Interviewer: The binder covers a mostly helical surface of an archaeal NH(3)-dependent NAD(+) synthetase, where hydrophobic patches lie among acidic residues.

The target is: MRKLDYDQITMRIQDWIREYVANADAEGVVVGLSGGIDSAVISTLCVNAIGKEHVVGLGLPCLSLHQDLNDGKLVADQLGIEFIVFDLSSVYEEFLKITSDQIDSNIIAKANIKARLRMLTNYFVCQSKGKFIVGGTGNRTELAIGYFTKYGDLGIIDEFLH

The starting minibinder is: SMVRRIAEKLGIPEEEVQDAKDELEREFGRPLTEEEERVLALAMFDIKLLERNGIDTPEMREKVMNSARRFMQ

Co-folded model of the target and the binder:
């Protein structure tokens, strides 16, 4: 059984990213920088794979803590990538205002709309900048990296520990 | 042991992995399971990746550990 170390595992992930972007004929990757760890890991791996000039970070506050936006900016600054901020709060509030007379809502539905507004913005930016793809950890992102670093669809976790 | 394997594969001091494991075990009041040790391995990998790329604040390290805790419970 082949043993993998840190350098080999990171190179394999970054090679996979590079090949995915090339096969998609993409110019780069857009990553939402939420201030969370998953976005920091994904953006770092993307920068190492395809270069900082091909990664764009988005700050997408939607009635969110200032600290989350600040943390996202810190990551972007450290990686040297472009960072663009779109405050989605007024859009979200208007959506709720329009729908509130006809539909009673709940915490889960409201949270899901925030996620969808952020995803909508990601795709809009990708298409506006040319042939960019959305990076992230979700099932609905074009470049879903979290499986490699947390639970590995390719079995990297088993190789890493064994 | 798993601690030794993680430390060797990451190229970090064994005591750094052991200290993280001990902290979690004190918090949980029990030993980590094998699956939880795998989650710890992922956390230590993420910490090293970010640190080597200049993202090495205590706040970011704590965010990685908090994320790992959610997968252990």
């Amino acid at each position: 059984m082949r043993k993998l170390d840190y350098d080999q595992i990171t190179m394999r992930i970054q090679d996979w990213i590079r090949e995915y972007v090339a096969n998609a004929d993409a110019e780069g990757v857009v990553v939402g920088l939420s201030g969370g760890i998953d976005s920091a890991v994904i953006s770092t791996l993307c920068v190492n794979a395809i270069g900082k000039e091909h990664v764009v970070g988005l700050g997408l506050p939607c009635l969110s803590l200032h600290q989350d936006l600040n943390d996202g900016k810190l990551v972007a600054d450290q990686l040297g990538i472009e960072f663009i901020v779109f405050d989605l709060s007024s859009v979200y509030e208007e959506f709720l205002k329009i729908t509130s007379d006809q539909i009673d809502s709940n915490i889960i539905a409201k949270a899901n709309i925030k996620a969808r507004l952020r995803m909508l913005t990601n795709y809009f930016v990708c298409q506006s900048k040319g042939k960019f793809i959305v990076g992230g950890t979700g099932n609905r992102t074009e470049l879903a990296i979290g499986y490699f670093t947390k639970y590995g669809d390719l079995g990297i976790i088993d190789e890493f520990l064994h | 042991s798993m601690v030794r394997r993680i430390a060797e594969k990451l190229g970090i001091p064994e005591e750094e992995v052991q200290d993280a494991k001990d902290e979690l075990e004190r918090e949980f009041g029990r030993p980590l399971t094998e699956e939880e040790e795998r989650v710890l391995a992922l956390a230590m990998f993420d910490i090293k990746l970010l640190e080597r790329n200049g993202i090495d604040t205590p706040e970011m390290r704590e965010k990685v550990m908090n994320s790992a805790r959610r997968f252990m419970q």

How do they meet?

Designer: Binder helix 3 lies across target Tyr6, Thr10, Val41 and Thr44. Helix 1 meets target Phe160 and Leu161, and helix 4 covers target Ile37. Every structure and effect on binding here is computed rather than measured.

Interviewer: How do the binder mutations aspartate 46 to phenylalanine and asparagine 53 to alanine affect the bound state?

Designer: Its predicted stability is about the same, so the baseline, our best design so far, stays. The ring touches target Val41 as aspartate does, while alanine only grazes target Thr44.

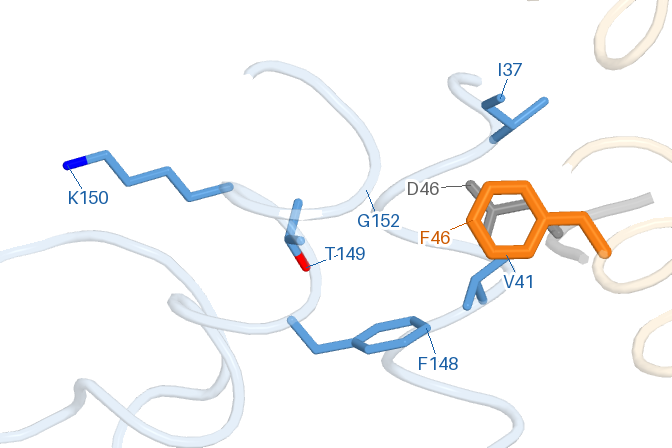
Aspartate 46 to phenylalanine near target Ile37 and Val41, with the old side chain gray, the new orange and the target blue. Only one of the repeated predictions is pictured each time, with dashes for its possible hydrogen bonds; the discussion ignores those that don't recur across predictions.

Interviewer: Where does lysine 48 to phenylalanine stand against the baseline?

Designer: Far behind in predicted binding. Either side chain meets target Tyr6 from helix 3, but binder Lys9 and Leu10 lose contacts with that tyrosine. The rigid ring may disturb how it fits between the helices.

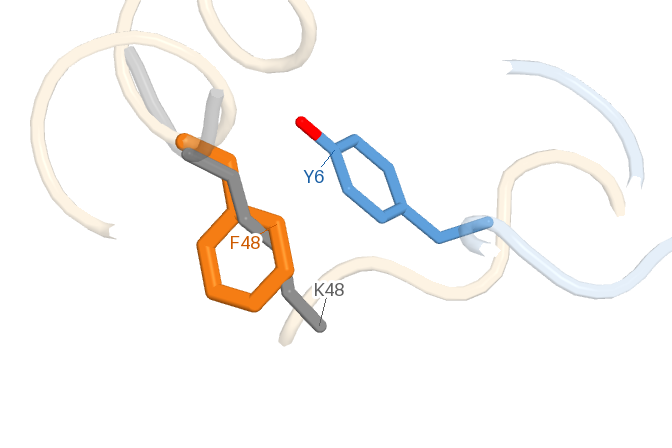
Lysine 48 to phenylalanine beside target Tyr6.

Interviewer: Could phenylalanine 45 to tyrosine weaken the interaction?

Designer: Unlikely; it is predicted to strengthen it, and this design becomes the baseline. The helix 3 ring stays against target Tyr6, Ile9, Thr10 and Ile13, and its new hydroxyl hydrogen-bonds to Thr10. Adding a bond while preserving the fit probably explains the gain.

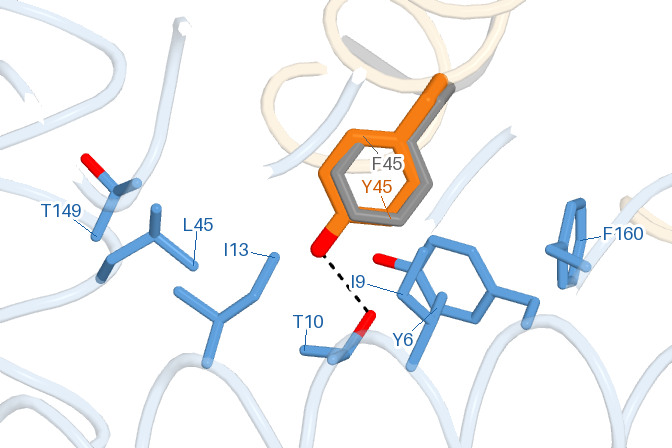
Phenylalanine 45 to tyrosine among target Tyr6, Ile9, Thr10 and Ile13.

Interviewer: Do lysine 9 to arginine and serine 67 to arginine leave binding unchanged?

Designer: No, predicted binding goes up, and both carry forward. On helix 1, Arg9 keeps backbone hydrogen bonds with target Tyr6 and Phe160 and leans against target Lys3, despite their like charges. On helix 4, Arg67 reaches farther than serine, forming a salt bridge with target Asp38. Either mutation could be responsible.

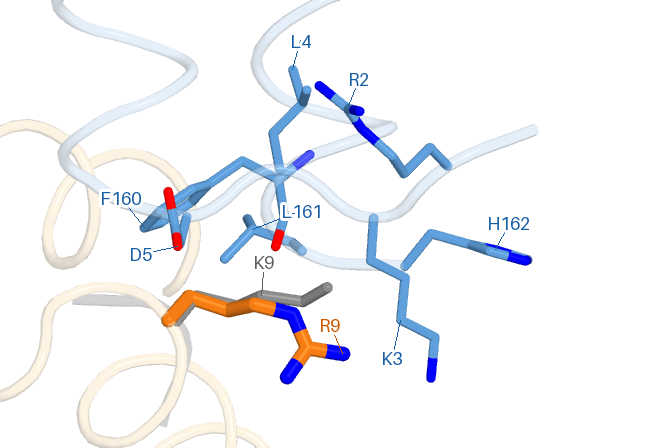
Lysine 9 to arginine near target Lys3 and Phe160.

Interviewer: Does isoleucine 6 to phenylalanine, with valine 64 to glutamate, give the target a stronger partner?

Designer: No, a far weaker one in the prediction. The binder shifts, and its Phe6 finds no stable contact. Glu64 puts a charge against the target's hydrophobic Ile37, which is plausibly costly, though the effects aren't separated.

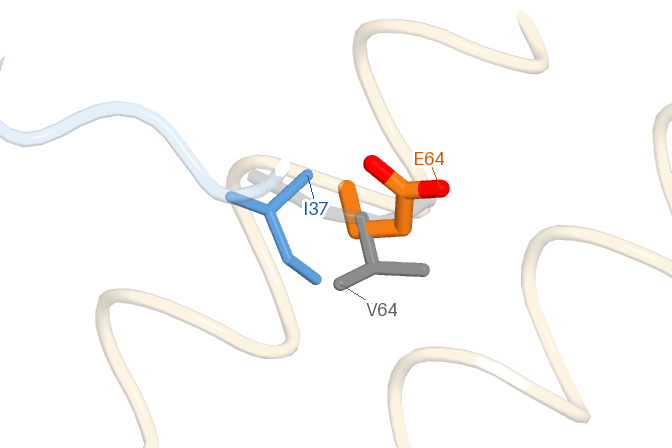
Valine 64 to glutamate beside target Ile37.

Interviewer: Tell me if aspartate 46 to glutamate compromises binding.

Designer: No, modelled binding is intact, and the baseline stays. The longer side chain keeps both the charge and the contact with target Val41.

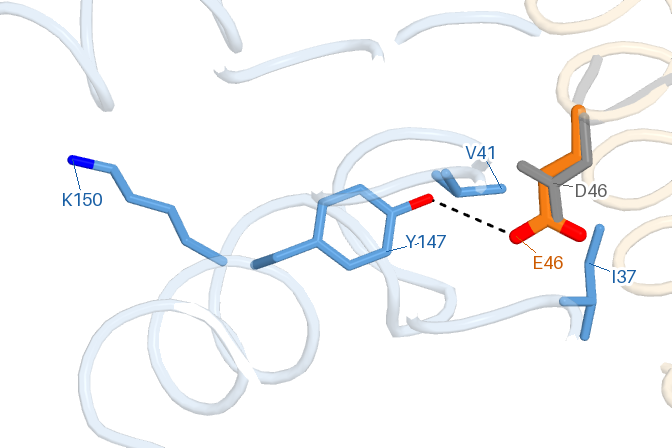
Aspartate 46 to glutamate near target Val41 and Lys150.

Interviewer: What does arginine 67 to histidine do to the bound state?

Designer: Its computed stability is essentially unaltered, so arginine stays. Histidine touches target Lys150 instead of Ile37 and Asp38, suggesting that the salt bridge is dispensable.

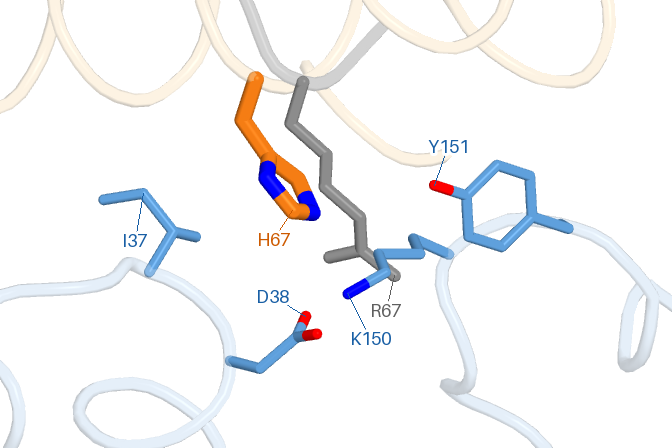
Arginine 67 to histidine near target Ile37, Asp38 and Lys150.

Interviewer: Where does arginine 5 to methionine place the design?

Designer: Level with the baseline in predicted binding, so it isn't kept. This helix 1 position loses its hydrogen bond to the backbone of target Leu161 but still rests against that residue, which may be enough.

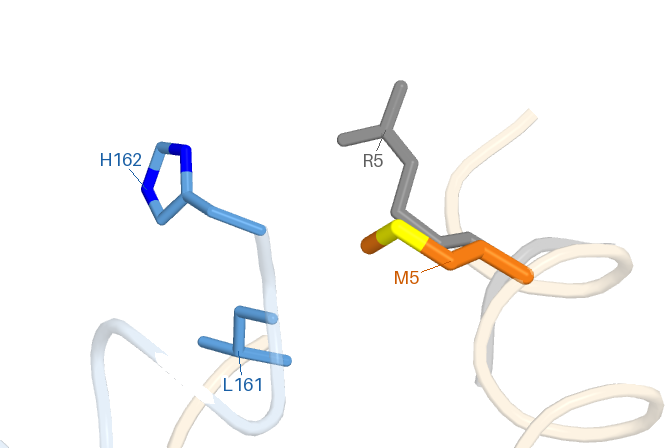
Arginine 5 to methionine beside target Leu161 and His162.

Interviewer: Could arginine 9 to serine, with arginine 67 to aspartate, weaken the interaction?

Designer: Yes, the predicted loss is large. Ser9 gives up the bonds to target Tyr6 and Phe160, and the binder moves. Asp67 loses the salt bridge to target Asp38 and may be repelled by it. Both mutations could contribute.

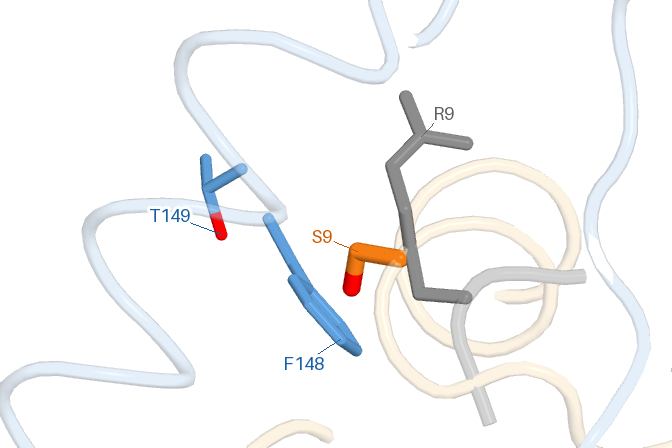
Arginine 9 to serine near target Phe148 and Thr149, with the old binder overlaid on the new pose.

Interviewer: Is binding unchanged by leucine 49 to phenylalanine and asparagine 53 to tyrosine?

Designer: No, computed binding drops sharply. In the baseline, Leu49 fits against target Val41, Thr44 and Leu45, and Asn53 hydrogen-bonds to target Asn48. Two rings may crowd this face of helix 3, but the design can't be placed reliably, so its contacts are unknown.

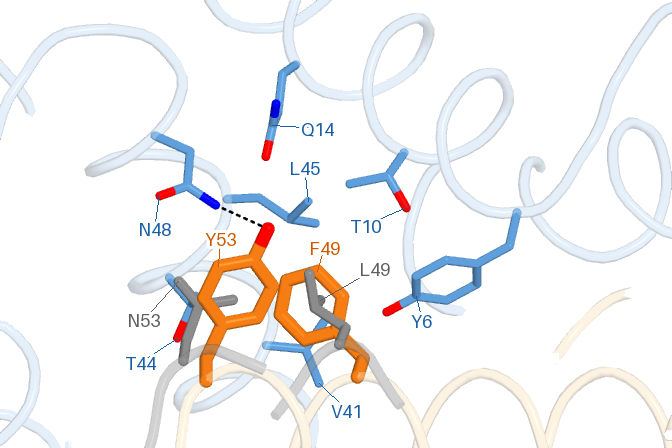
Leucine 49 to phenylalanine and asparagine 53 to tyrosine near target Val41, Thr44, Leu45 and Asn48.

Interviewer: Do lysine 63 to phenylalanine and arginine 67 to serine make a stronger partner?

Designer: No, a much weaker one is predicted. Helix 4 loses salt bridges to target Asp71 and Asp38 and a hydrogen bond to the backbone of target Gly35. Since histidine is tolerated at binder position 67, I suspect losing Lys63 matters more, but no design isolates it.

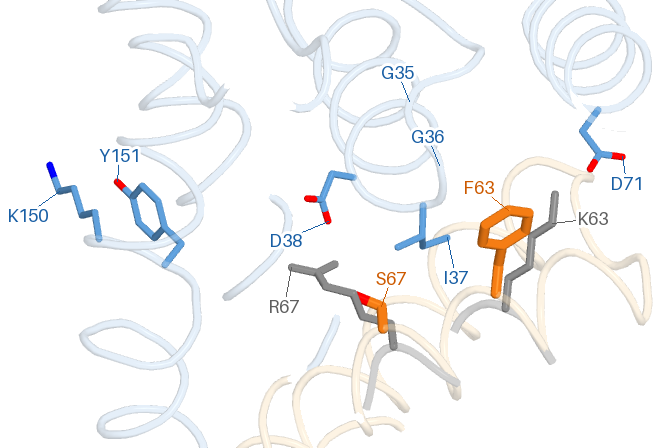
Lysine 63 to phenylalanine and arginine 67 to serine near target Gly35, Asp38 and Asp71.

Interviewer: Tell me if glycine 54 to lysine compromises binding.

Designer: It doesn't; predicted binding strengthens, making this the baseline. Like glycine, this loop lysine only brushes target Gln78, so its own contacts don't explain the gain. Nearby, binder Asp56 gains a backbone hydrogen bond to Gln78, perhaps because the loop settles differently.

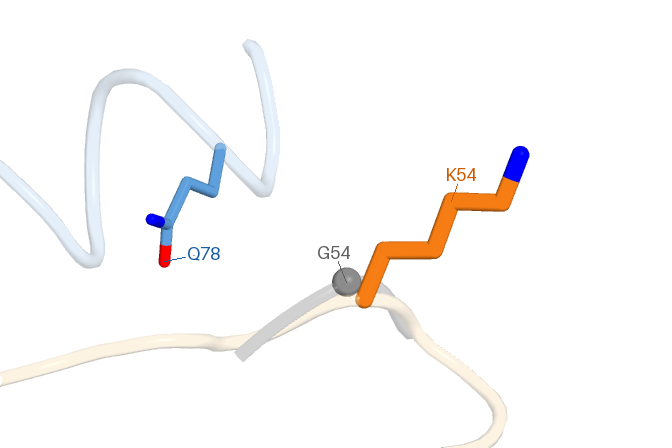
Glycine 54 to lysine near target Gln78.

Interviewer: How do methionine 2 to histidine and isoleucine 55 to methionine affect the bound state?

Designer: It is strongly destabilised in the model. His2 still meets target Leu161, and Met55 adds contacts with target Thr44 and Val75. However, binder Arg5 and Asp56 lose their hydrogen bonds to the target, so the extra contact may come at the expense of neighbouring geometry.

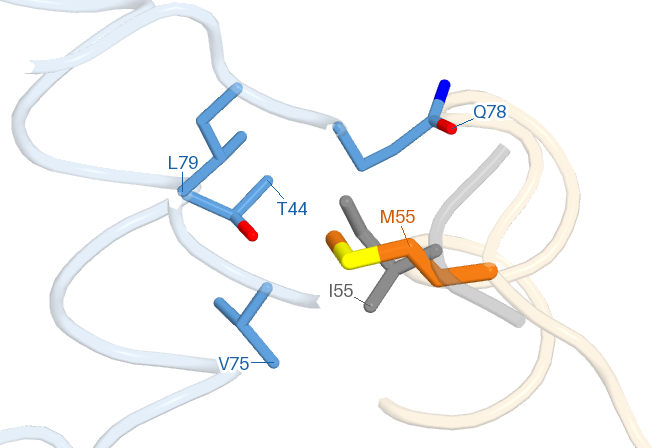
Isoleucine 55 to methionine among target Thr44, Val75, Gln78 and Leu79.

Interviewer: Where does alanine 41 to leucine, with valine 64 to phenylalanine, stand?

Designer: Behind the baseline in predicted binding. Leu41 still touches target Phe160 and Leu161, and Phe64 target Ile37. The contacts don't explain the loss, though these sites may have little room for added bulk.

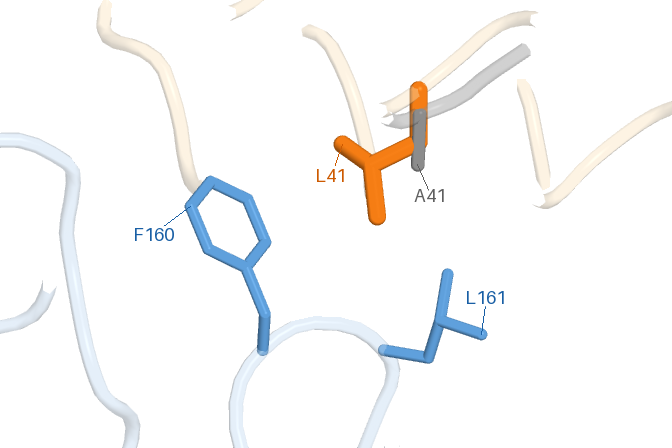
Alanine 41 to leucine beside target Phe160 and Leu161.

Interviewer: Could tyrosine 45 to isoleucine weaken the interaction?

Designer: Yes, it is expected to. Isoleucine touches target Tyr6, Tyr151 and Phe160 but loses Ile9, Thr10 and Ile13, along with the hydrogen bond. The shorter, branched side chain apparently cannot reach where either ring does.

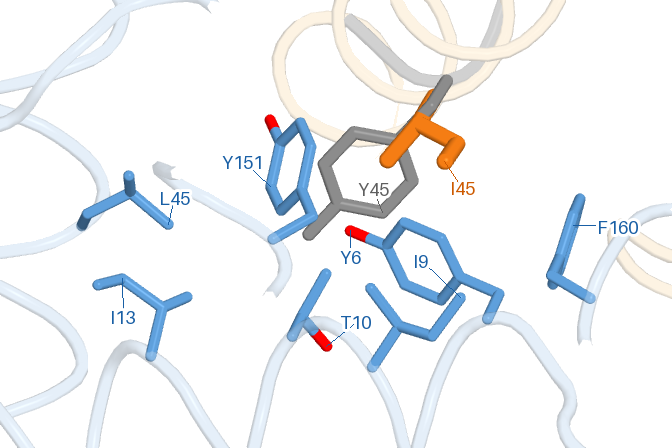
Tyrosine 45 to isoleucine among target Tyr6, Thr10, Tyr151 and Phe160.

Interviewer: Does arginine 5 to serine leave binding unchanged?

Designer: No, modelled binding falls steeply. Serine loses hold of target Leu161, the binder shifts, and its Met2 and Arg9 lose contacts too. Methionine is tolerated here without the hydrogen bond, so side-chain length or helix stability probably matters more than charge.

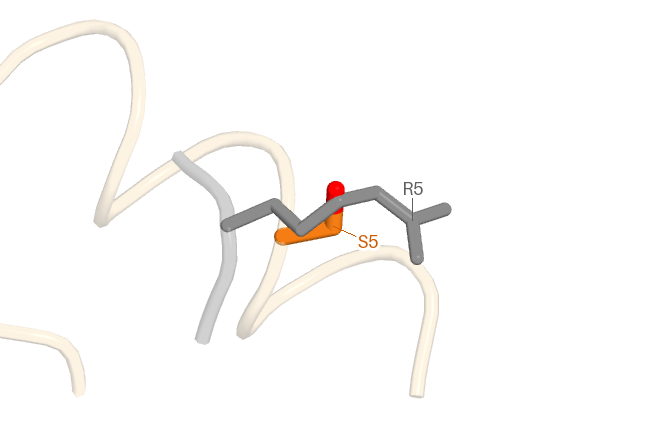
Arginine 5 to serine, with the old binder overlaid on the new pose and no target residue near enough to draw.

Interviewer: Do leucine 50 to valine and aspartate 56 to tyrosine make a stronger partner?

Designer: No, a weaker one by prediction. Leucine sits against target Ala40 and Val41, whereas valine only skims that helix. Tyr56 keeps the backbone bond to target Gln78, so the shortening at position 50 is the likelier cause, though unproven.

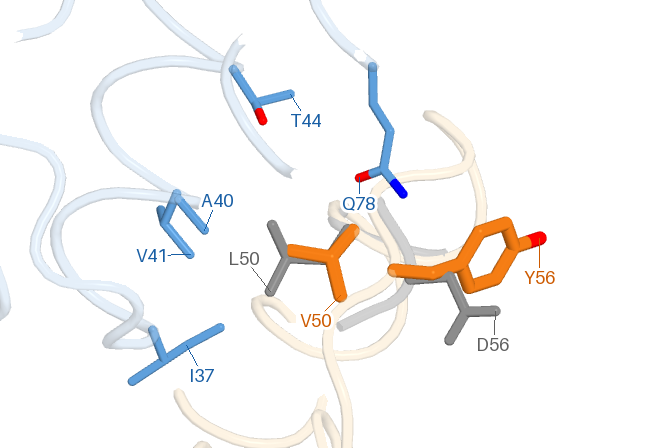
Leucine 50 to valine and aspartate 56 to tyrosine near target Ala40, Val41 and Gln78.

Interviewer: Which design is best overall?

Designer: The one combining phenylalanine 45 to tyrosine, lysine 9 to arginine, serine 67 to arginine and glycine 54 to lysine. Its interface is confidently modelled, and its predicted binding is far better than the starting design's.

Its sequence is: SMVRRIAERLGIPEEEVQDAKDELEREFGRPLTEEEERVLALAMYDIKLLERNKIDTPEMREKVMNRARRFMQ

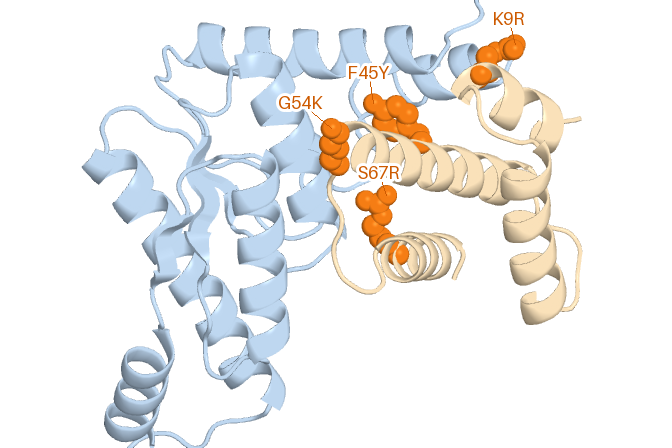
The final complex, with the target pale blue, the binder pale orange and the mutated side chains as orange spheres.

Interviewer: What does this target want from a binder?

Designer: At the centre, the predictions favor tyrosine at binder position 45, filling a largely hydrophobic site and bonding to target Thr10. Around it they favor lysine at 48, a long side chain at 5 and lysine at loop position 54.

Less directly, paired mutations support leucines at 49 and 50, compact hydrophobic residues at 41 and 64, isoleucine at 55, arginine at 9, and lysine at 63 facing target Asp71. Binder position 67 accepts arginine or histidine, and 46 is tolerant.

The predictions disfavor phenylalanine at 48, serine at 5 and losing the ring at 45. With less certainty, they also argue against rings at 49 and 53 together, and against acidic side chains facing target Ile37 and Asp38.